# Reading a minibinder interface, one substitution at a time

The target is an archaeal zinc finger ZPR1-type domain-containing protein: MNPEYPAPLTVTRNTCPLCCKELVTLWVPDDIPFFGEVMHITSLCDCGFKYSDTLILAQHEPVHYELKISGRDDLDARVVRSTSGTVRIPELGVDIEPGPASESFVSNVEGVLDRVEDILEMVTRWDEPDKTERAQELLCIIEKVKAGDFEITVIIEDPIGNSAIIATNAMRRGLTEKEAEGLRTGIVVFEKGEIE

The starting design is a 70-residue minibinder: MHYKYIRLKRLGLVVAMAKQGKEHYFFDFELEEFERNTDRISVIFQLPVEEMLRRFRSEFNLINVEIEHR

Predicted complex (target, then binder):
């Protein structure tokens, strides 16, 4: 990057997959301290269609990150999940996988847990006693995690290499070809008619 | 529209989430049914909302469907 002049916002145009009018894509560079350069991508149409993603500019290898969450400070570790990233929390039996046109996010571990809690709370509103009971059990465990009283492992895996956990004690390794093939990738909606 | 899947393995459940504008759609599948049909589910999520809803309701044994305005 040229430190005297930050890279300008780059704008590209293509066809909106929902309404076929103009889709404007904004390419916004960013430099995350202690991690490196990323590119935030936002596509918008006047019809209300929106797509976003984050590209890690330094390296594009299939990647596995994991972080043990043992205390409250670990909740602040940053999580960069691209549209191709899968988040796993084995102790809770939770996987968050990309689907078609999945959105990226930049959050922290607590924010990831909040997303899981929102879904579990939705499940507790169902008239399904067995699922409600199990959802309440997981909600209790998440409370303990946030209090530092229960240890979990947060894993992110990305076959395209656009995801990361940013913490000094996070473990990073490459994915094997077999591991990468077993992961789902999101469908990025930049062109209409890409349906198999 | 934006989609993701949350597997709640201890509940035997997959919550598939779709977003269009401020409307959030939640489709709740039995885990085994989702696993058998992942490609078909992915294709159906790419259809217009009305057809997507019709297809999911007619072709799958959904536990629940929720729509939230945010």
């Amino acid at each position: 990057m040229n430190p005297e002049y930050p890279a300008p916002l780059t704008v590209t145009r293509n066809t909106c997959p929902l309404c076929c009018k103009e889709l404007v894509t904004l390419w916004v560079p960013d430099d995350i301290p202690f991690f490196g350069e990323v590119m935030h991508i936002t596509s918008l149409c006047d019809c209300g269609f929106k797509y976003s993603d984050t590209l890690i500019l330094a390296q594009h290898e299939p990647v596995h990150y994991e972080l043990k969450i043992s205390g409250r400070d670990d909740l602040d570790a940053r999580v960069v999940r691209s549209t191709s990233g899968t988040v796993r929390i084995p102790e809770l039996g939770v996987d968050i996988e990309p689907g078609p046109a999945s959105e990226s996010f930049v959050s922290n571990v607590e924010g990831v847990l909040d997303r899981v809690e929102d879904i579990l709370e939705m499940v507790t509103r169902w008239d399904e006693p067995d699922k409600t009971e199990r959802a309440q059990e997981l909600l209790c465990i998440i409370e303990k995690v946030k209090a530092g009283d229960f240890e979990i492992t947060v894993i992110i895996e990305d076959p395209i290499g656009n995801s990361a956990i940013i913490a000094t004690n996070a473990m990073r390794r490459g994915l094997t070809e077999k591991e990468a093939e077993g992961l789902r990738t999101g469908i990025v909606v930049f062109e209409k008619g890409e349906i198999e | 529209m934006h989609y993701k899947y949350i597997r709640l393995k201890r509940l035997g459940l997959v919550v598939a989430m779709a977003k269009q504008g401020k409307e959030h759609y939640f489709f709740d599948f039995e885990l085994e049914e989702f696993e058998r049909n992942t490609d078909r589910i992915s294709v159906i999520f790419q259809l217009p909302v009305e057809e997507m809803l019709r297809r999911f309701r007619s072709e799958f044994n959904l536990i629940n469907v929720e729509i939230e305005h945010r």

The binder's first strand pairs with the target strand running from G93 to P100. Beside it, the binder's sheet covers a helical surface bearing target residues I119, M122 and W126. All structures and binding outcomes here come from computation, not from experiments.

Each candidate makes one substitution in the baseline, the best design so far.

## 1. G21->T

With G21->T in place, the binder is predicted to fall far short of the baseline. Binder G21 sits in a loop with no steady target contact, and the variant cannot be placed reliably, so contacts offer no explanation. The loop may need a backbone shape that glycine adopts more easily.

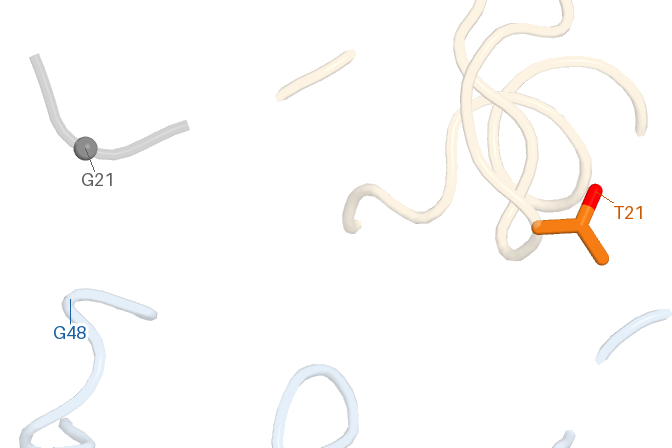
G21->T overlaid on the earlier pose, with the old residue in gray, the new one in orange and target G48 in blue. Throughout, dashed lines are the polar contacts of just the one model drawn; the text goes by what most predictions agree on, which may be fewer bonds.

## 2. Q46->I

The Q46->I variant, modelled with the target, is seemingly a much weaker binder. Q46, in the binder's helix, rests against target P100, whereas the variant's placement is uncertain. A branched, nonpolar side chain may suit this spot less well than flexible, polar glutamine.

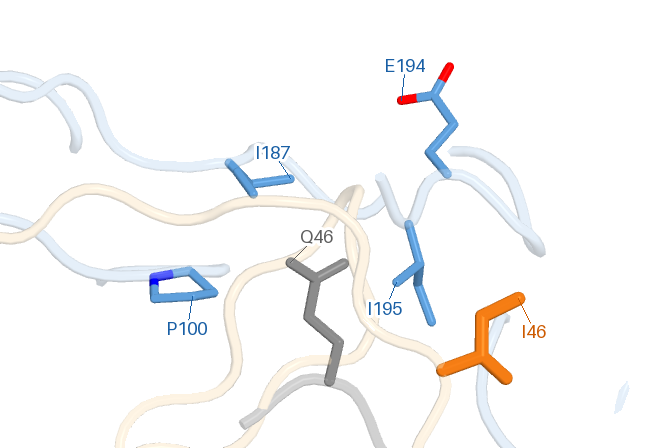
Q46->I overlaid on the earlier pose, with target P100, I187, E194 and I195.

## 3. K9->S

Next is K9->S, and predicted affinity drops sharply. Binder loop residue K9 makes a backbone hydrogen bond with target G93 and a salt bridge with target D95. Serine is short and uncharged, so losing that bridge is a plausible cause, though there is no dependable model of this complex.

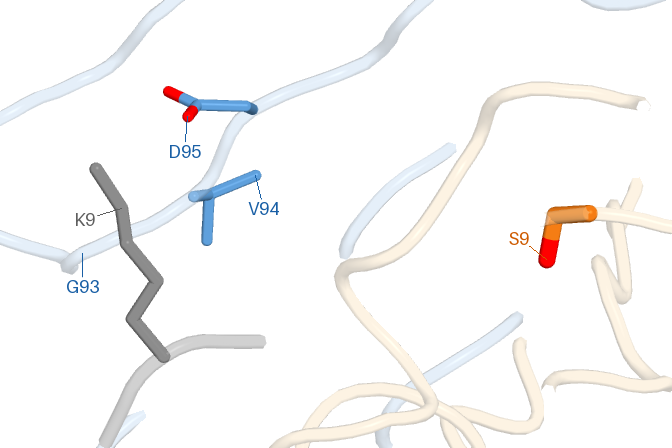
K9->S overlaid on the earlier pose, with target G93, V94 and D95.

## 4. K4->E

With K4->E in place, the binder is predicted to outbind the baseline by a wide margin. K4, on the binder's first strand, holds a positive charge close to target R115. Glutamate instead forms salt bridges with target R81 and R115 and lies against I96. Binder D39 also gains a bridge to target R184. Turning repulsion into attraction probably explains the gain, and E4 is carried forward.

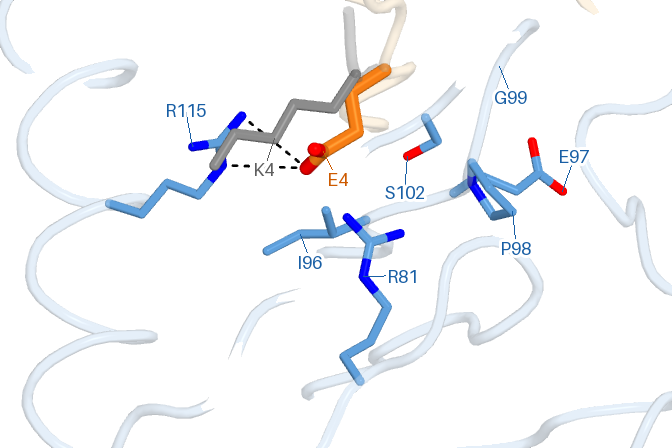
K4->E among target residues including R81, I96 and R115.

## 5. R10->Y

The modelled R10->Y variant seems no different as a binder. In the binder's loop, R10 hydrogen-bonds to the backbone of target E91 and touches L92. Tyrosine keeps L92, bonds to the target backbone at P90 instead, and also contacts G93 and R134. The D39 bridge is lost, so the changes may cancel. R10 stays.

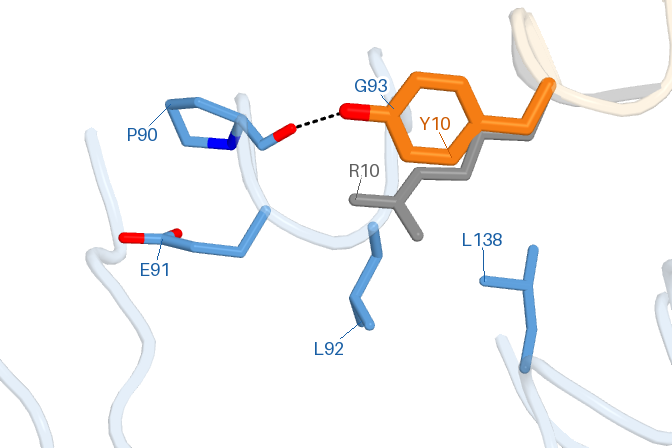
R10->Y with target P90, E91, L92, G93 and L138.

## 6. M17->H

After M17->H, computed affinity improves. In the baseline, M17 on the binder's second strand only grazes target R115. Histidine sits against that arginine and hydrogen-bonds to it, suggesting that a polar ring suits this charged neighbor better. Although binder I6 loses contact with target I119, the candidate becomes the baseline.

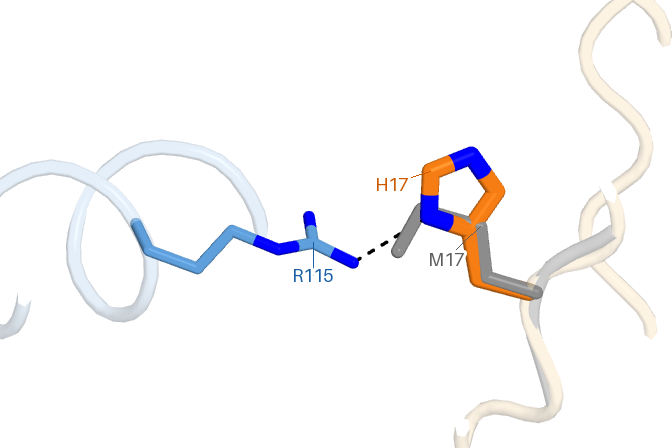
M17->H beside target R115, with the old binder overlaid on the new pose.

## 7. R7->F

With R7->F in place, the binder appears to match the baseline in predicted affinity. R7, on the binder's first strand, pairs with the backbone of target D95 and forms a salt bridge with E97. Phenylalanine preserves the pairing and leans on both residues, perhaps making up for the bridge. The baseline is unchanged.

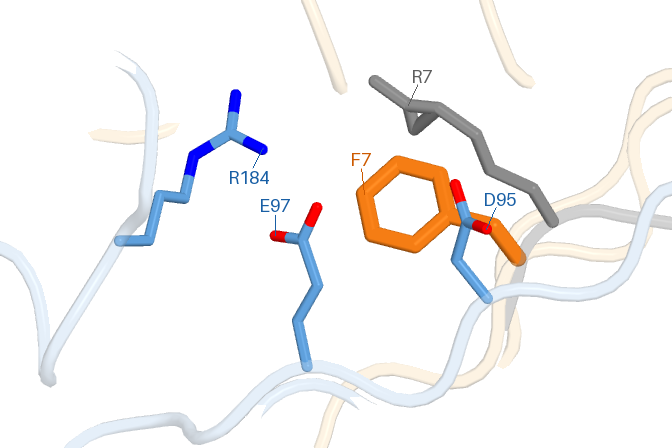
R7->F with target D95, E97 and R184.

## 8. V43->R

Modelled in the complex, the V43->R variant seems to bind about as well as the baseline. V43, in the binder's helix, has no consistent partner. Arginine reaches target V188 and F190 and forms a salt bridge with E194, while binder Q46 loses target P100. Such losses, or the cost of ordering a long side chain, may offset the additions. V43 stays.

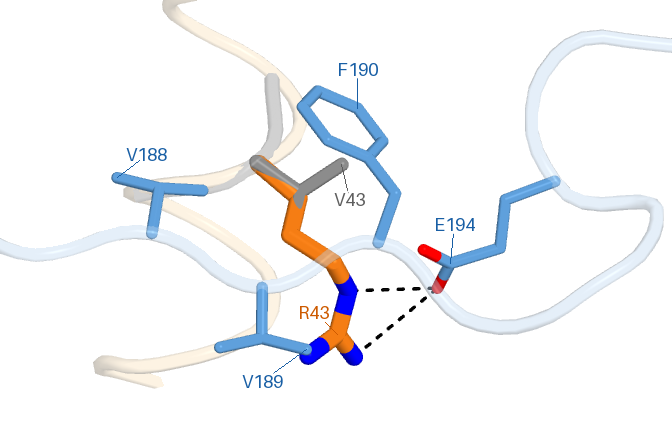
V43->R with target V188, V189, F190 and E194, the old binder overlaid on the new pose.

## 9. Y3->V

Next is Y3->V, and predicted affinity rises. At this position on the binder's first strand, both residues lie against target G99 and P100, but valine extends the backbone pairing from G99 to P100. Its preference for strands may help the edges align. Nearby, binder E4 trades its bridge to target R115 for a hydrogen bond to S102, and binder K19 gains a bridge to target E103. V3 joins E4 and H17 in the baseline.

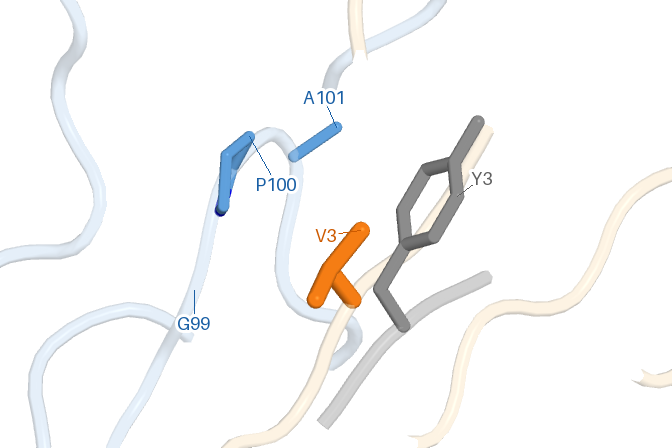
Y3->V with target G99, P100 and A101.

## 10. R7->F

With R7->F placed in this newer baseline, predicted binding is again level. Phenylalanine keeps the backbone bond to target D95 and gives up the salt bridge to E97. It also removes a positive charge near target R184, although binder D39 loses its bridge to that residue. These effects may balance, and R7 remains.

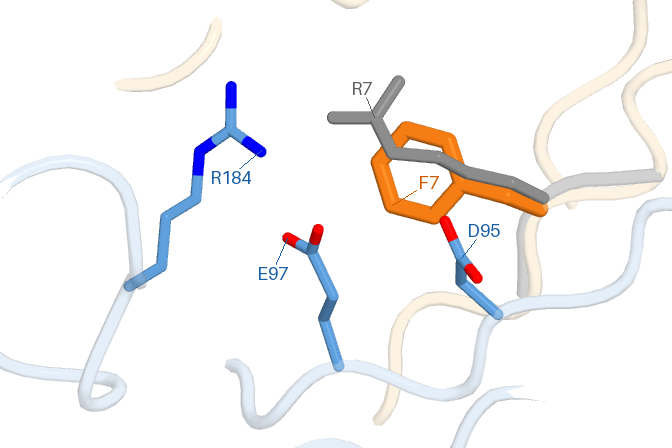
R7->F alongside target D95, E97 and R184.

## 11. L13->I

The L13->I variant, as modelled, binds much like the baseline. L13, on the binder's second strand, touches target W126, and isoleucine does too while also reaching K131. Binder E30 loses its bridge to that lysine. Either hydrophobic shape seems adequate, and L13 is retained.

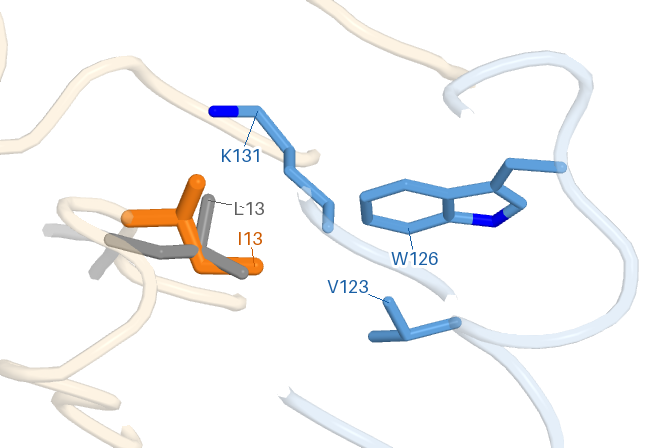
L13->I with target V123, W126 and K131.

## 12. V43->R

V43->R returns, and computed affinity holds steady. By now binder V43 contacts target F190 and I195. Arginine stretches along target V188 to E191 and forms salt bridges with E191 and E194, but binder Q46 loses target F49 and Y51. This looks like an even exchange, and the substitution is left behind.

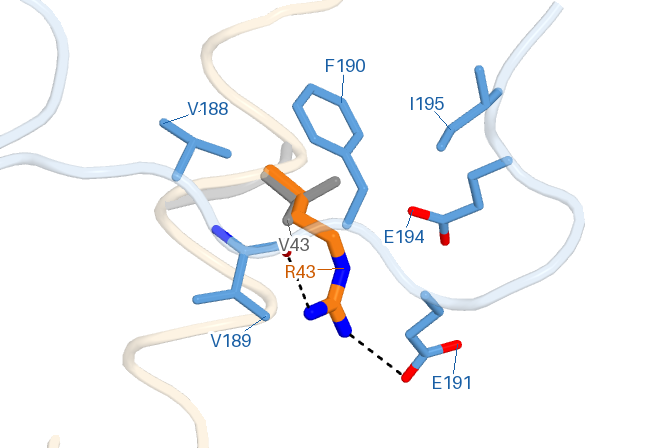
V43->R with target residues including F190, E191, E194 and I195.

## 13. E30->R

With E30->R in place, the binder is expected to bind about as well as the baseline. E30, on the binder's third strand, forms a salt bridge with target K131, whereas arginine finds no lasting partner. That bridge apparently contributes little, as is common when water competes for charges. E30 stays.

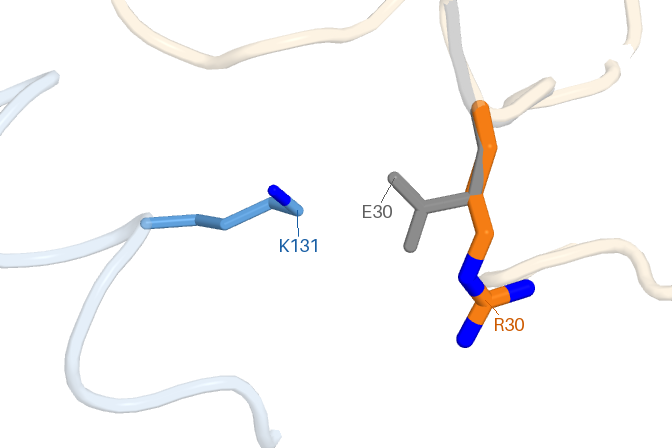
E30->R with target K131.

## 14. L11->E

The L11->E variant, modelled with the target, is seemingly a weaker binder. Binder loop residue L11 nestles against target R134 and A135, and its backbone hydrogen-bonds to K131. Glutamate keeps only the R134 contact. Despite the positive charges nearby, this spot probably favors a nonpolar side chain, and L11 is kept.

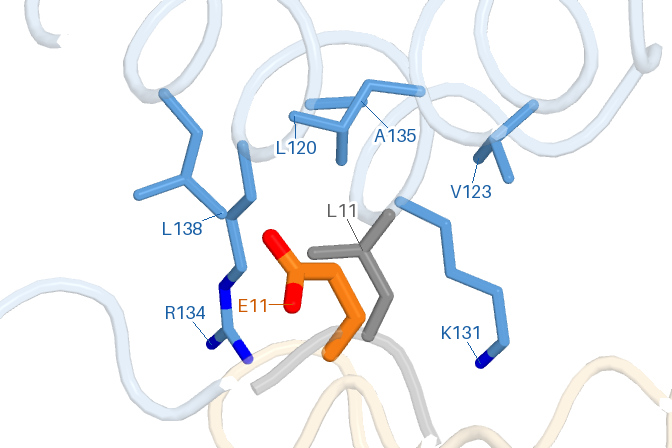
L11->E with target L120, V123, K131, R134, A135 and L138.

## 15. L8->V

After L8->V, predicted affinity is maintained. L8, on the binder's first strand, presses against target L120, which the shorter valine only brushes. Binder L11 gains contact with target V123, possibly compensating. The baseline keeps L8.

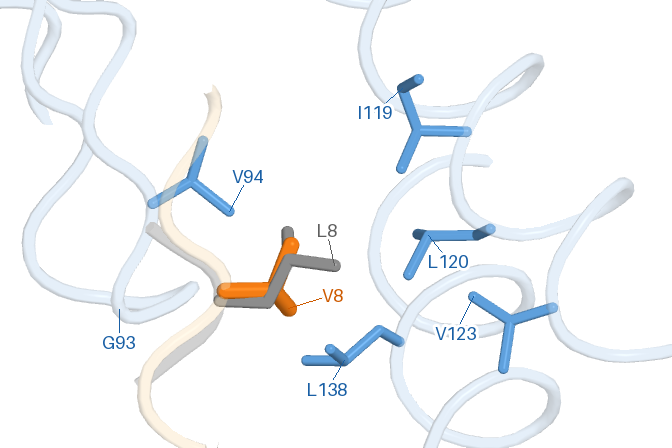
L8->V with target residues including V94, L120, V123 and L138.

## 16. F26->V

With F26->V in place, the binder is predicted to underperform the baseline. F26, on the binder's third strand, spans target I119 and M122, but valine reaches only M122. Binder L13 and V15 also lose target W126 and M122, respectively. The large ring seems to support the surrounding hydrophobic patch, and F26 stays.

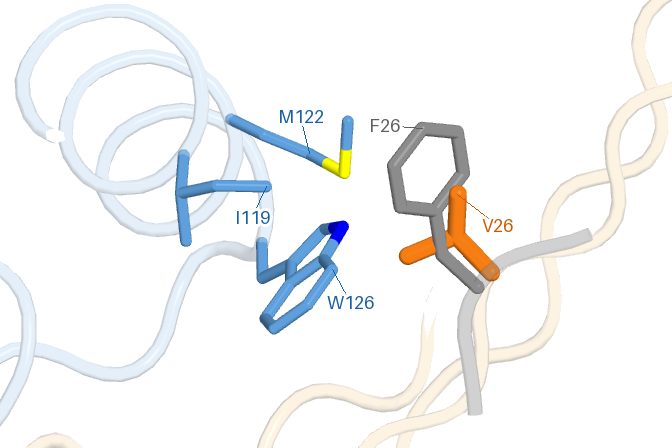
F26->V with target I119, M122 and W126.

## What this target wants from a binder

The best design in the series is: MHVEYIRLKRLGLVVAHAKQGKEHYFFDFELEEFERNTDRISVIFQLPVEEMLRRFRSEFNLINVEIEHR

It carries Y3->V/K4->E/M17->H, has a confidently modelled interface, and ranks far above the start in predicted binding.

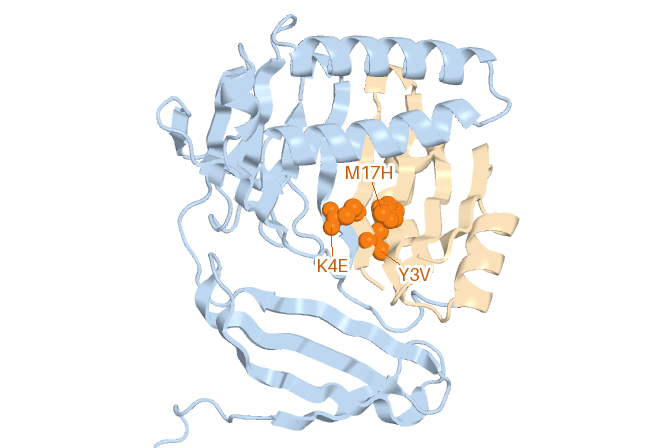
The final complex, with the target in pale blue, the binder in pale orange and Y3->V/K4->E/M17->H as orange spheres.

The predictions favor a binder whose residues 3 to 9 pair with the target backbone between G93 and P100. Along that edge, they prefer strand-friendly valine over tyrosine at position 3, an acidic residue at 4 near target R81 and R115, and lysine at 9 beside target D95. Histidine beats methionine at binder position 17, although its contact with target R115 does not persist in the final model.

Against the target's helices, they favor hydrophobic side chains, notably leucine at binder position 11 and a large aromatic at 26. Binder positions 7, 8, 10, 13, 30 and 43 tolerate the alternatives tried, and extra salt bridges at 43 bring no clear benefit.

The changes to avoid in the binder, by these predictions, are a positive charge at 4, serine at 9, an acid at 11 and a small side chain at 26. Glycine at 21 and glutamine at 46 are also worth keeping, since the one replacement tried for each ranks far lower.